# An antibody Fv against a basic surface of PsiF

This site on PsiF, a phosphate starvation-inducible protein from Sphingomonadales, posed a mixed chemical problem. Lysines and arginines lay beside methionines, alanines and a leucine, so a binder had to cover nonpolar surface while leaving each charge a partner or access to water. All structures and binding effects described here were computed, not measured.

Target sequence: MMMGVTGTAIAAPDPGKKACAKEARVLCPAEMKALSRKRVEACMIKNIEKTSPTCKAAMLRIKAEREDAGKT

Starting Fv: VH: QVQLQQSGTELKKPGASVKISCKATGYTFTSYDIEWIKQRPGHGLEWIGEIDPSDGSTNYNENFKGKATFTANTSSNTVYMQLSSLTSEDSAVYYCARDGSWQPVLYWGQGTLVTVSA VL: DIVMTQSQKFMSTSVGDRVSVTCKASQNIDSMVAWYQEKPGQSPKTLIYSATNRFSGVPDRFTGSASGTDFTLTITNVQSEDLAEYFCQQEESYPATFGGGTKLEIK

Backbone model:
């Protein structure tokens, strides 16, 4: 099994990409078309209660990271 | 505008390693993933993997684990790919590409030719 | 892995014609498909993303469409500068995968 060799197999870049992209096309179409990570994330955070459990978990993580960045 | 400038052509012997650079301009470097793609005549295009420059996290195609290693330097807005234990199968053009954030769209670098021969 | 099949390796057409390049996914990938153009001596450029959206600066004679797992890039009013290789890519599942490419010749 080659998956665990790097030690990063469970920590994927941009967790919202795979967890939320399908839902974002429905919930945030203009932001998706703009090709802007910041705008898509903001829109999806605003709509978080309409998201599936998997997407919601990713968005809560992103929301926390953005709030921490804003404090600095 | 988004531009990715890759390092120049590499000629290597089997067993060596190579490190290709990809310098990003025209956007906020840490806001988008960088992907790496291999192009070999007769074998099409292969996705090697991706790196998130904001935290250095990576995701590799299983076929390239142990072969490719990505790093990022946020001071120089540059991503690197190192290929180890080179063989003739590693002779290819290698592209870096910036993703479109949750959309299947890529902004391609100009490519780096790597030739491995005895 | 998801296999993207471009069954036509070569296509030949004339200036002013309409041509369609096809790509079939081995499973449902929704609209997570892009089309790229690689002209001789140049790096690939994005034409279409999310199956149907034209990338910035792409002429409207390039159109993407989808039906189930069948994806099509249509070029109307073909121009001599459209001499290129065209390939599709999916990003629904890791690893991202590409079609084998279709070389378009202008006679």
């Amino acid at each position: 099994m080659m998956m665990g060799v790097t030690g990063t197999a469970i920590a994927a870049p941009d967790p919202g990409k795979k967890a939320c992209a399908k839902e974002a096309r429905v919930l945030c179409p203009a932001e998706m078309k703009a090709l802007s990570r910041k705008r898509v994330e903001a829109c999806m955070i605003k709509n978080i209660e309409k998201t599936s459990p998997t997407c919601k978990a990713a968005m809560l993580r992103i929301k926390a990271e953005r709030e921490d960045a804003g404090k600095t | 505008q988004v531009q990715l400038q890759q390092s120049g052509t590499e000629l290597k012997k089997p067993g060596a390693s190579v490190k290709i650079s990809c310098k990003a301009t025209g956007y906020t470097f840490t806001s988008y993933d960088i992907e790496w793609i291999k192009q070999r005549p007769g074998h099409g295009l292969e996705w090697i993997g991706e790196i998130d420059p904001s935290d250095g996290s990576t995701n590799y195609n299983e076929n390239f684990k142990g072969k490719a290693t990505f790093t990022a330097n946020t001071s120089s807005n540059t991503v690197y790919m190192q290929l180890s234990s080179l063989t003739s199968e590693d002779s290819a053009v290698y592209y870096c590409a910036r993703d479109g954030s949750w959309q299947p769209v890529l902004y391609w670098g100009q490519g780096t030719l790597v030739t491995v021969s005895a | 892995d998801i296999v993207m099949t471009q069954s036509q390796k070569f296509m030949s057409t004339s200036v002013g014609d309409r041509v369609s390049v096809t790509c079939k996914a081995s499973q449902n990938i929704d609209s997570m498909v892009a089309w790229y153009q690689e002209k001789p001596g140049q790096s690939p450029k994005t034409l279409i993303y999310s199956a149907t959206n034209r990338f910035s600066g792409v002429p409207d004679r390039f159109t993407g469409s989808a039906s189930g797992t069948d994806f099509t890039l249509t070029i109307t009013n073909v121009q001599s500068e459209d001499l290129a290789e065209y390939f599709c890519q999916q990003e629904e599942s890791y690893p991202a995968t590409f079609g084998g490419g279709t070389k378009l010749e202008i006679k």

The prefixes H: and L: mark the binder's heavy and light chains, and unprefixed residues belong to the target. Numbering is sequential along each chain, with no antibody scheme applied.

## The helical face and its flanks

The first mutant had phenylalanine in place of H:Trp102, a CDR-H3 residue that hydrogen-bonded to Asp14 and lay against helical residues including Cys20, Ala21, Met32, Val40 and Met44. Think of it as a predicted downgrade to binding. No reliable pose emerged, but the smaller ring probably covered less of this patch, and it lacked the indole NH.

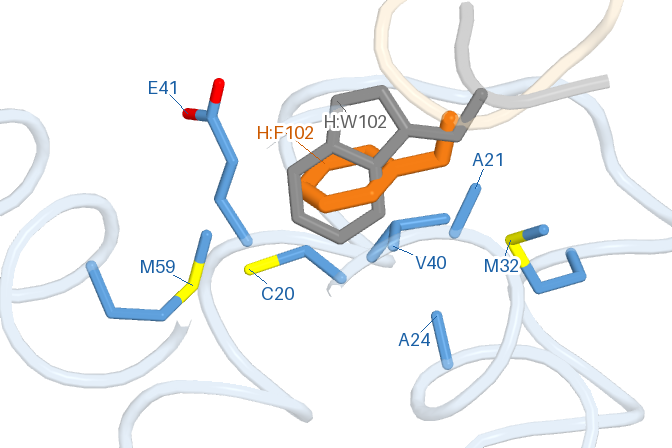
Phenylalanine (orange) in place of H:Trp102 (gray), with target residues in blue, including Cys20, Ala21, Met32 and Val40. These views use one predicted model apiece and draw its polar contacts as dashes; only those that persist from model to model count as bonds in the text.

Next came serine in place of framework residue L:Tyr49, which met Leu35 and hydrogen-bonded to the Lys33 backbone, and alanine in place of L:Ser93, which grazed Lys18. Introduced together, they were a computed setback. The complex could not be placed with confidence; losing the tyrosine was a plausible cause, though neither replacement was tested alone.

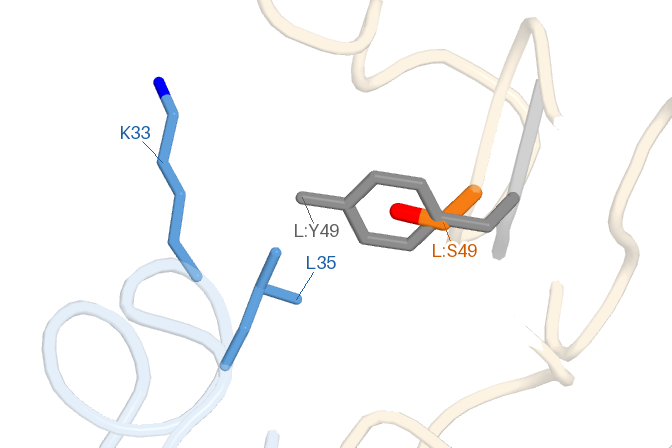
Serine in place of L:Tyr49, with Lys33 and Leu35.

In CDR-H1, aspartate went in place of H:Ser31, whose backbone hydrogen-bonded to Arg37. This mutant's predicted grip was tighter than before, and it became the current lead. The aspartate kept that bond and rested against Lys38, where its negative charge probably helped. Elsewhere, H:Gln103 gained a hydrogen bond to Arg25, while CDR-L3 lost salt bridges to Lys17 and Lys22.

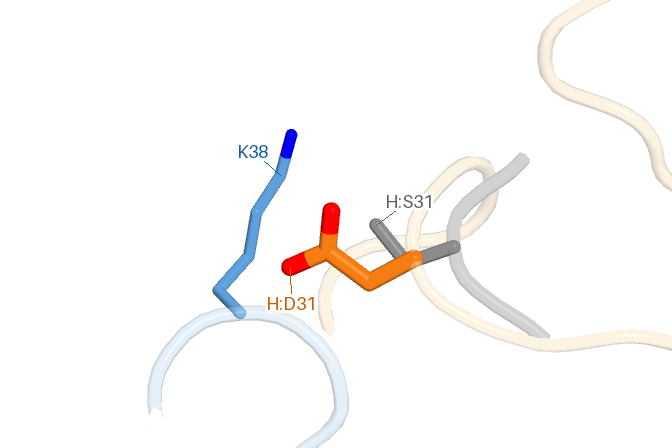
Aspartate in place of H:Ser31, beside Lys38.

Leucine in place of H:Trp102, on the helical patch, was paired with tryptophan in place of L:Glu91, whose backbone bonded to Lys18. The pair amounted to a modelled downgrade. Leucine still reached Lys17, Cys20, Ala21 and Met32 but gave up Asp14, Val40 and Met44, among others, and the new tryptophan only brushed Lys18. Either loss could have contributed.

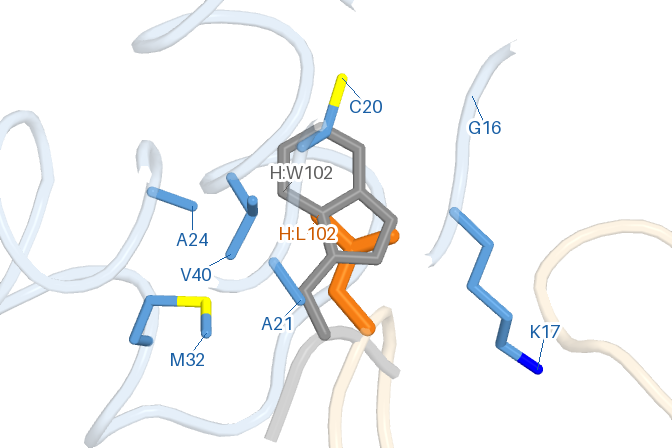
Leucine in place of H:Trp102, with Lys17, Cys20, Ala21, Met32 and Val40.

## CDR-H3 and the target's loops

Another mutant combined serine in place of H:Thr58, which skimmed Ala11 and Pro13, with arginine in place of H:Tyr107, which skimmed Leu35. In this binder they were a large predicted setback. No dependable pose was found. An added positive charge may have suited the basic site poorly, but the two effects could not be separated.

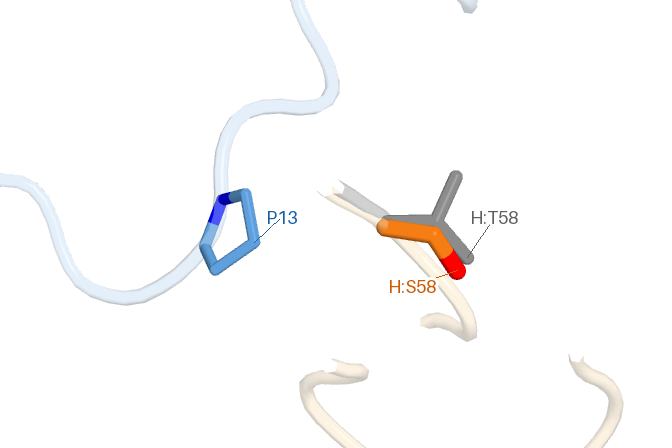
Serine in place of H:Thr58 near Pro13, with the mutant laid onto the earlier design's pose.

Tryptophan was then tried alone in place of H:Tyr107, at the edge of Leu35. The computed grip was about the same, so the lead stood. The larger ring settled against Leu35, and H:Gln103 moved its hydrogen bond from Arg25 to the Met32 backbone, apparently with little net benefit.

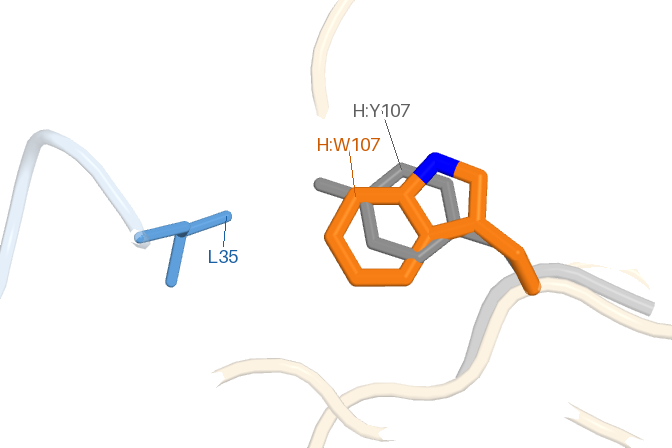
Tryptophan in place of H:Tyr107, beside Leu35.

Leucine went in place of H:Ser101, which lay against Arg37. Think of this as a steep downgrade in predicted binding. The pose became uncertain; I suspect the branched side chain had too little room between CDR-H3 and the target.

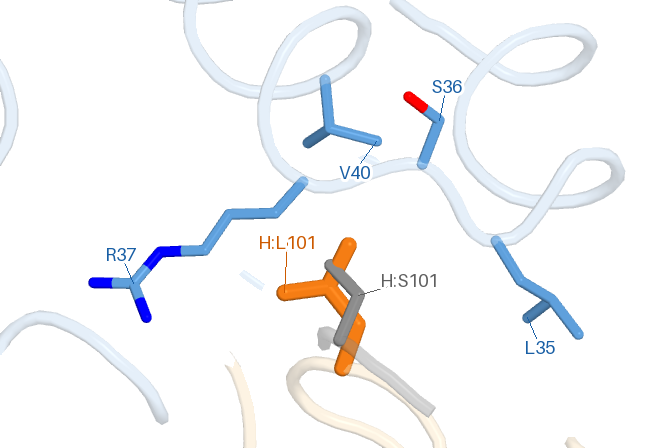
Leucine in place of H:Ser101, with Leu35, Ser36, Arg37 and Val40.

Next door, alanine went in place of H:Trp102, the partner of Asp14 and the helical patch. It was a severe computed setback and left no trustworthy pose. Taken with phenylalanine and leucine, it suggested that this surface needed the full breadth of the indole.

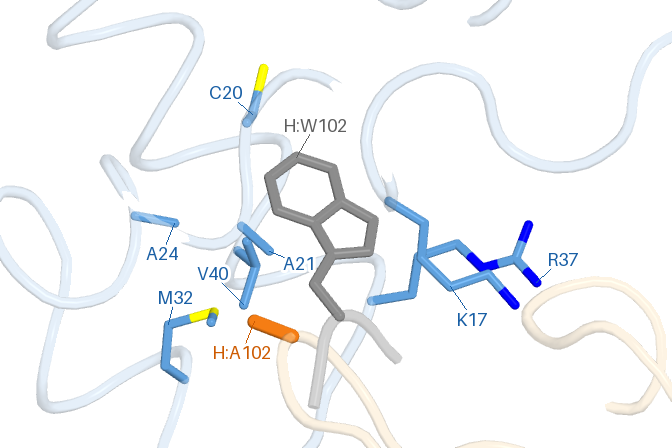
Alanine in place of H:Trp102, laid onto the earlier design's pose, with Cys20, Ala21, Met32 and Val40.

## The light-chain rim and CDR-H2

In CDR-L3, tyrosine went in place of L:Glu92, which only grazed Lys18. The modelled grip was looser than before. Tyrosine made the same marginal contact, while L:Glu91 regained Lys17 and Arg25 exchanged its bond with H:Gln103 for one with the L:Asp30 backbone. These contacts gave no clear explanation, though removing an acid near lysines may have mattered.

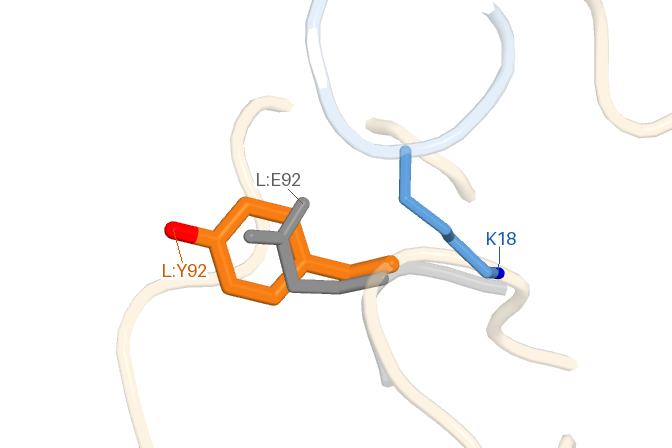
Tyrosine in place of L:Glu92, near Lys18.

Tyrosine was also tried in place of H:Thr58, on the fringe of Ala11 and Pro13. It is best read as neutral for predicted binding. The ring stayed peripheral, and shifts elsewhere seemed to cancel: Lys17 swapped H:Glu50 for L:Glu91, L:Tyr94 reached Ala12, and H:Asn59 left Pro13.

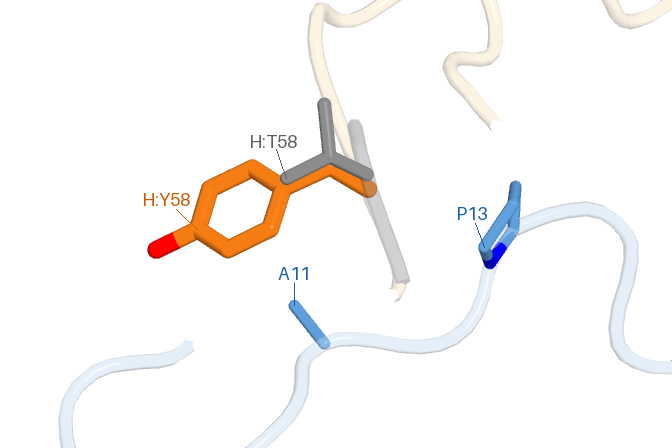
Tyrosine in place of H:Thr58, near Ala11 and Pro13.

In CDR-L1, tryptophan went in place of L:Ser31, which scarcely reached Arg25. In the model this was a neutral change, and it was not kept. The indole lay against Arg25, but H:Gln103 left Arg25 and Leu35 and bonded to the Met32 backbone, perhaps offsetting the gain.

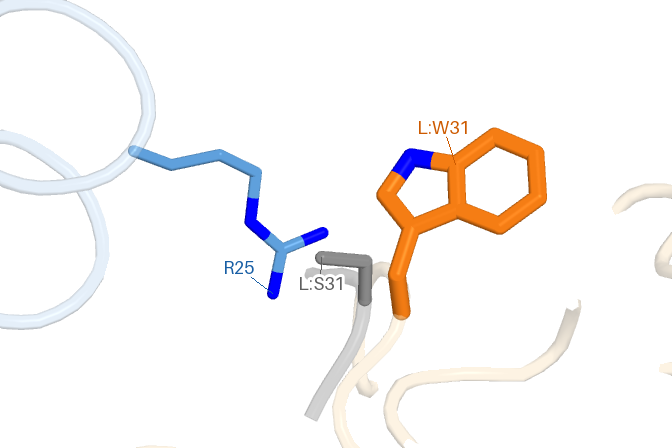
Tryptophan in place of L:Ser31, beside Arg25.

## Around Met32, Leu35 and Arg25

Leucine in place of H:Gln103, which bonded to Arg25 and touched Met32 and Leu35, came with asparagine in place of L:Ser31, at the edge of Arg25. The predicted grip tightened, and this double mutant became the current lead. Leucine kept both nonpolar contacts, while asparagine made no lasting contact. H:Ser101 gained Leu35, Ser36 and a hydrogen bond to the Arg37 backbone, although the heavy chain's salt bridges to Lys17 disappeared. Leucine plausibly suited its greasy neighbours, but the credit belonged to the pair.

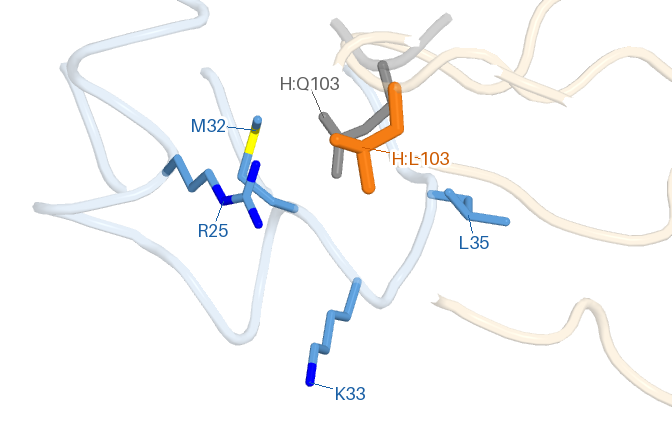
Leucine in place of H:Gln103, with Arg25, Met32, Lys33 and Leu35.

Valine in place of H:Gly100, which brushed Leu35, was combined with leucine in place of L:Ala96, which had no consistent target contact. Count this as a major predicted downgrade. Without a convincing pose, I can only guess that added bulk at either position, or the loss of glycine's flexibility, distorted the loops.

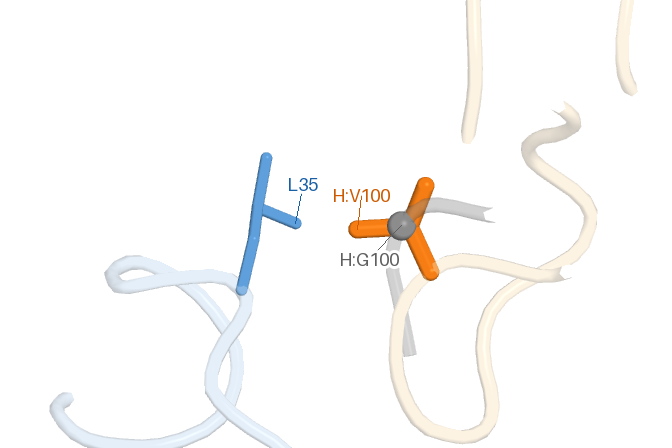
Valine in place of H:Gly100, near Leu35.

## The polar edges of the interface

Tryptophan went in place of L:Asp30, which formed a salt bridge with Lys22. Introduced into the lead, it was a large setback for computed binding. No clear pose remained, possibly because a bulky neutral ring had displaced a complementary charge.

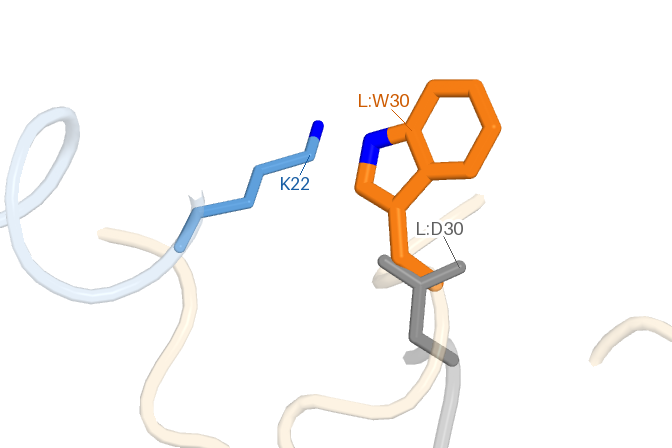
Tryptophan in place of L:Asp30, near Lys22.

In CDR-H2, serine went in place of H:Asp55, which just reached Ala11. This mutant's grip was predicted to be tighter, making it the current lead. Serine had no persistent target contact, and H:Trp102 lost a contact with Met59, so the contacts did not explain the gain. Relieving charge crowding in an acidic loop was one possibility.

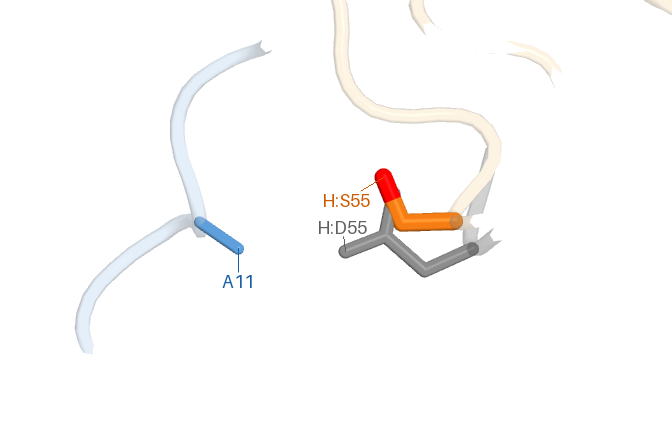
Serine in place of H:Asp55, near Ala11.

Arginine in place of H:Thr58, which grazed Pro13, came with glutamine back in place of H:Leu103, which lay on Met32 and Leu35. Think of the combination as a sharp modelled downgrade. Glutamine kept those contacts and bonded to the Met32 backbone, while arginine stayed marginal. H:Glu50 and H:Asp99 regained Lys17, but H:Glu50 and H:Asp52 lost Pro13, and H:Asp52 its bond to the Asp14 backbone. That loosening of CDR-H2 may have been costly, whichever replacement caused it.

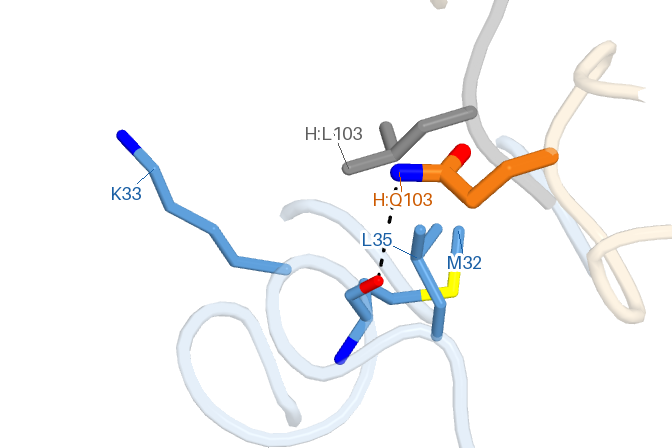
Glutamine in place of H:Leu103, with Met32, Lys33 and Leu35.

Alanine went in place of H:Asp31, which touched Lys38 and bonded through its backbone to Arg37. This was a major setback for predicted binding, with no reliable pose. Since alanine retained the backbone groups, and serine had also fared worse than aspartate, the carboxylate was probably what counted.

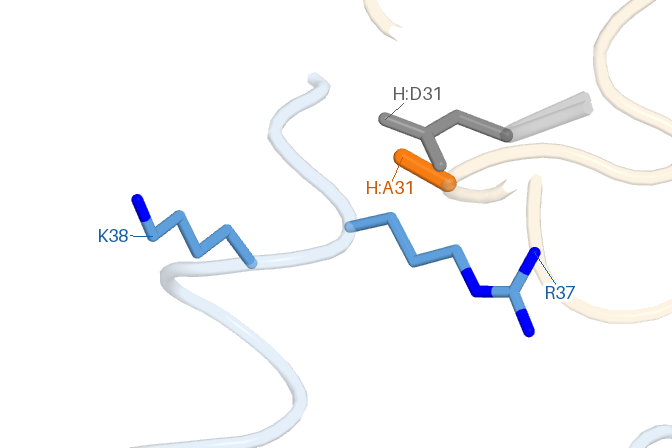
Alanine in place of H:Asp31, with Arg37 and Lys38.

## The interface as a whole

The best design carried H:Asp31, H:Ser55, H:Leu103 and L:Asn31. Its predicted binding was far better than that of the starting Fv, although its interface was modelled with only moderate confidence.

Final Fv: VH: QVQLQQSGTELKKPGASVKISCKATGYTFTDYDIEWIKQRPGHGLEWIGEIDPSSGSTNYNENFKGKATFTANTSSNTVYMQLSSLTSEDSAVYYCARDGSWLPVLYWGQGTLVTVSA VL: DIVMTQSQKFMSTSVGDRVSVTCKASQNIDNMVAWYQEKPGQSPKTLIYSATNRFSGVPDRFTGSASGTDFTLTITNVQSEDLAEYFCQQEESYPATFGGGTKLEIK

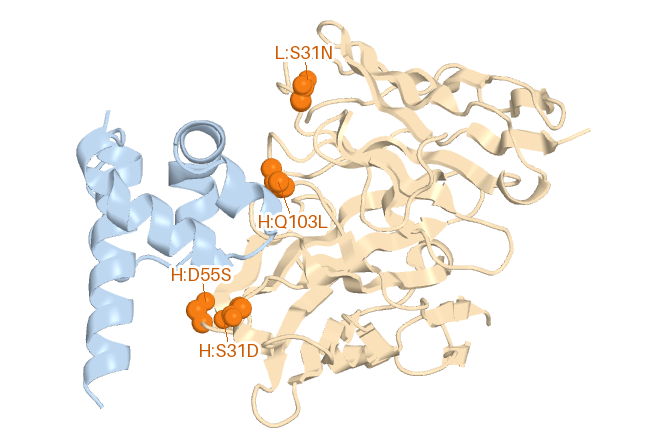
The final complex, with the target pale blue, the binder pale orange and side chains that differ from the start as orange spheres.

The predictions favored a nonpolar CDR-H3 centre with acids around it. Tryptophan at H:102 covered the helical patch and bonded to Asp14, and a small serine at H:101 fitted against Leu35, Ser36 and Arg37. Leucine at H:103, glycine at H:100 and tyrosine at L:49 also seemed preferred, though only double mutants spoke to them. At the rim, the models favored aspartate at H:31 beside Arg37 and Lys38, and acids at L:30 and L:92 toward Lys22 and Arg25. At H:55, where the acid had no basic partner on the target, serine was preferred.

The predictions argued against shrinking H:102, crowding H:101, or trading those rim acids for alanine or aromatic rings, and more tentatively against adding arginine. Larger rings at H:58, H:107 and L:31 were tolerated but brought no expected gain.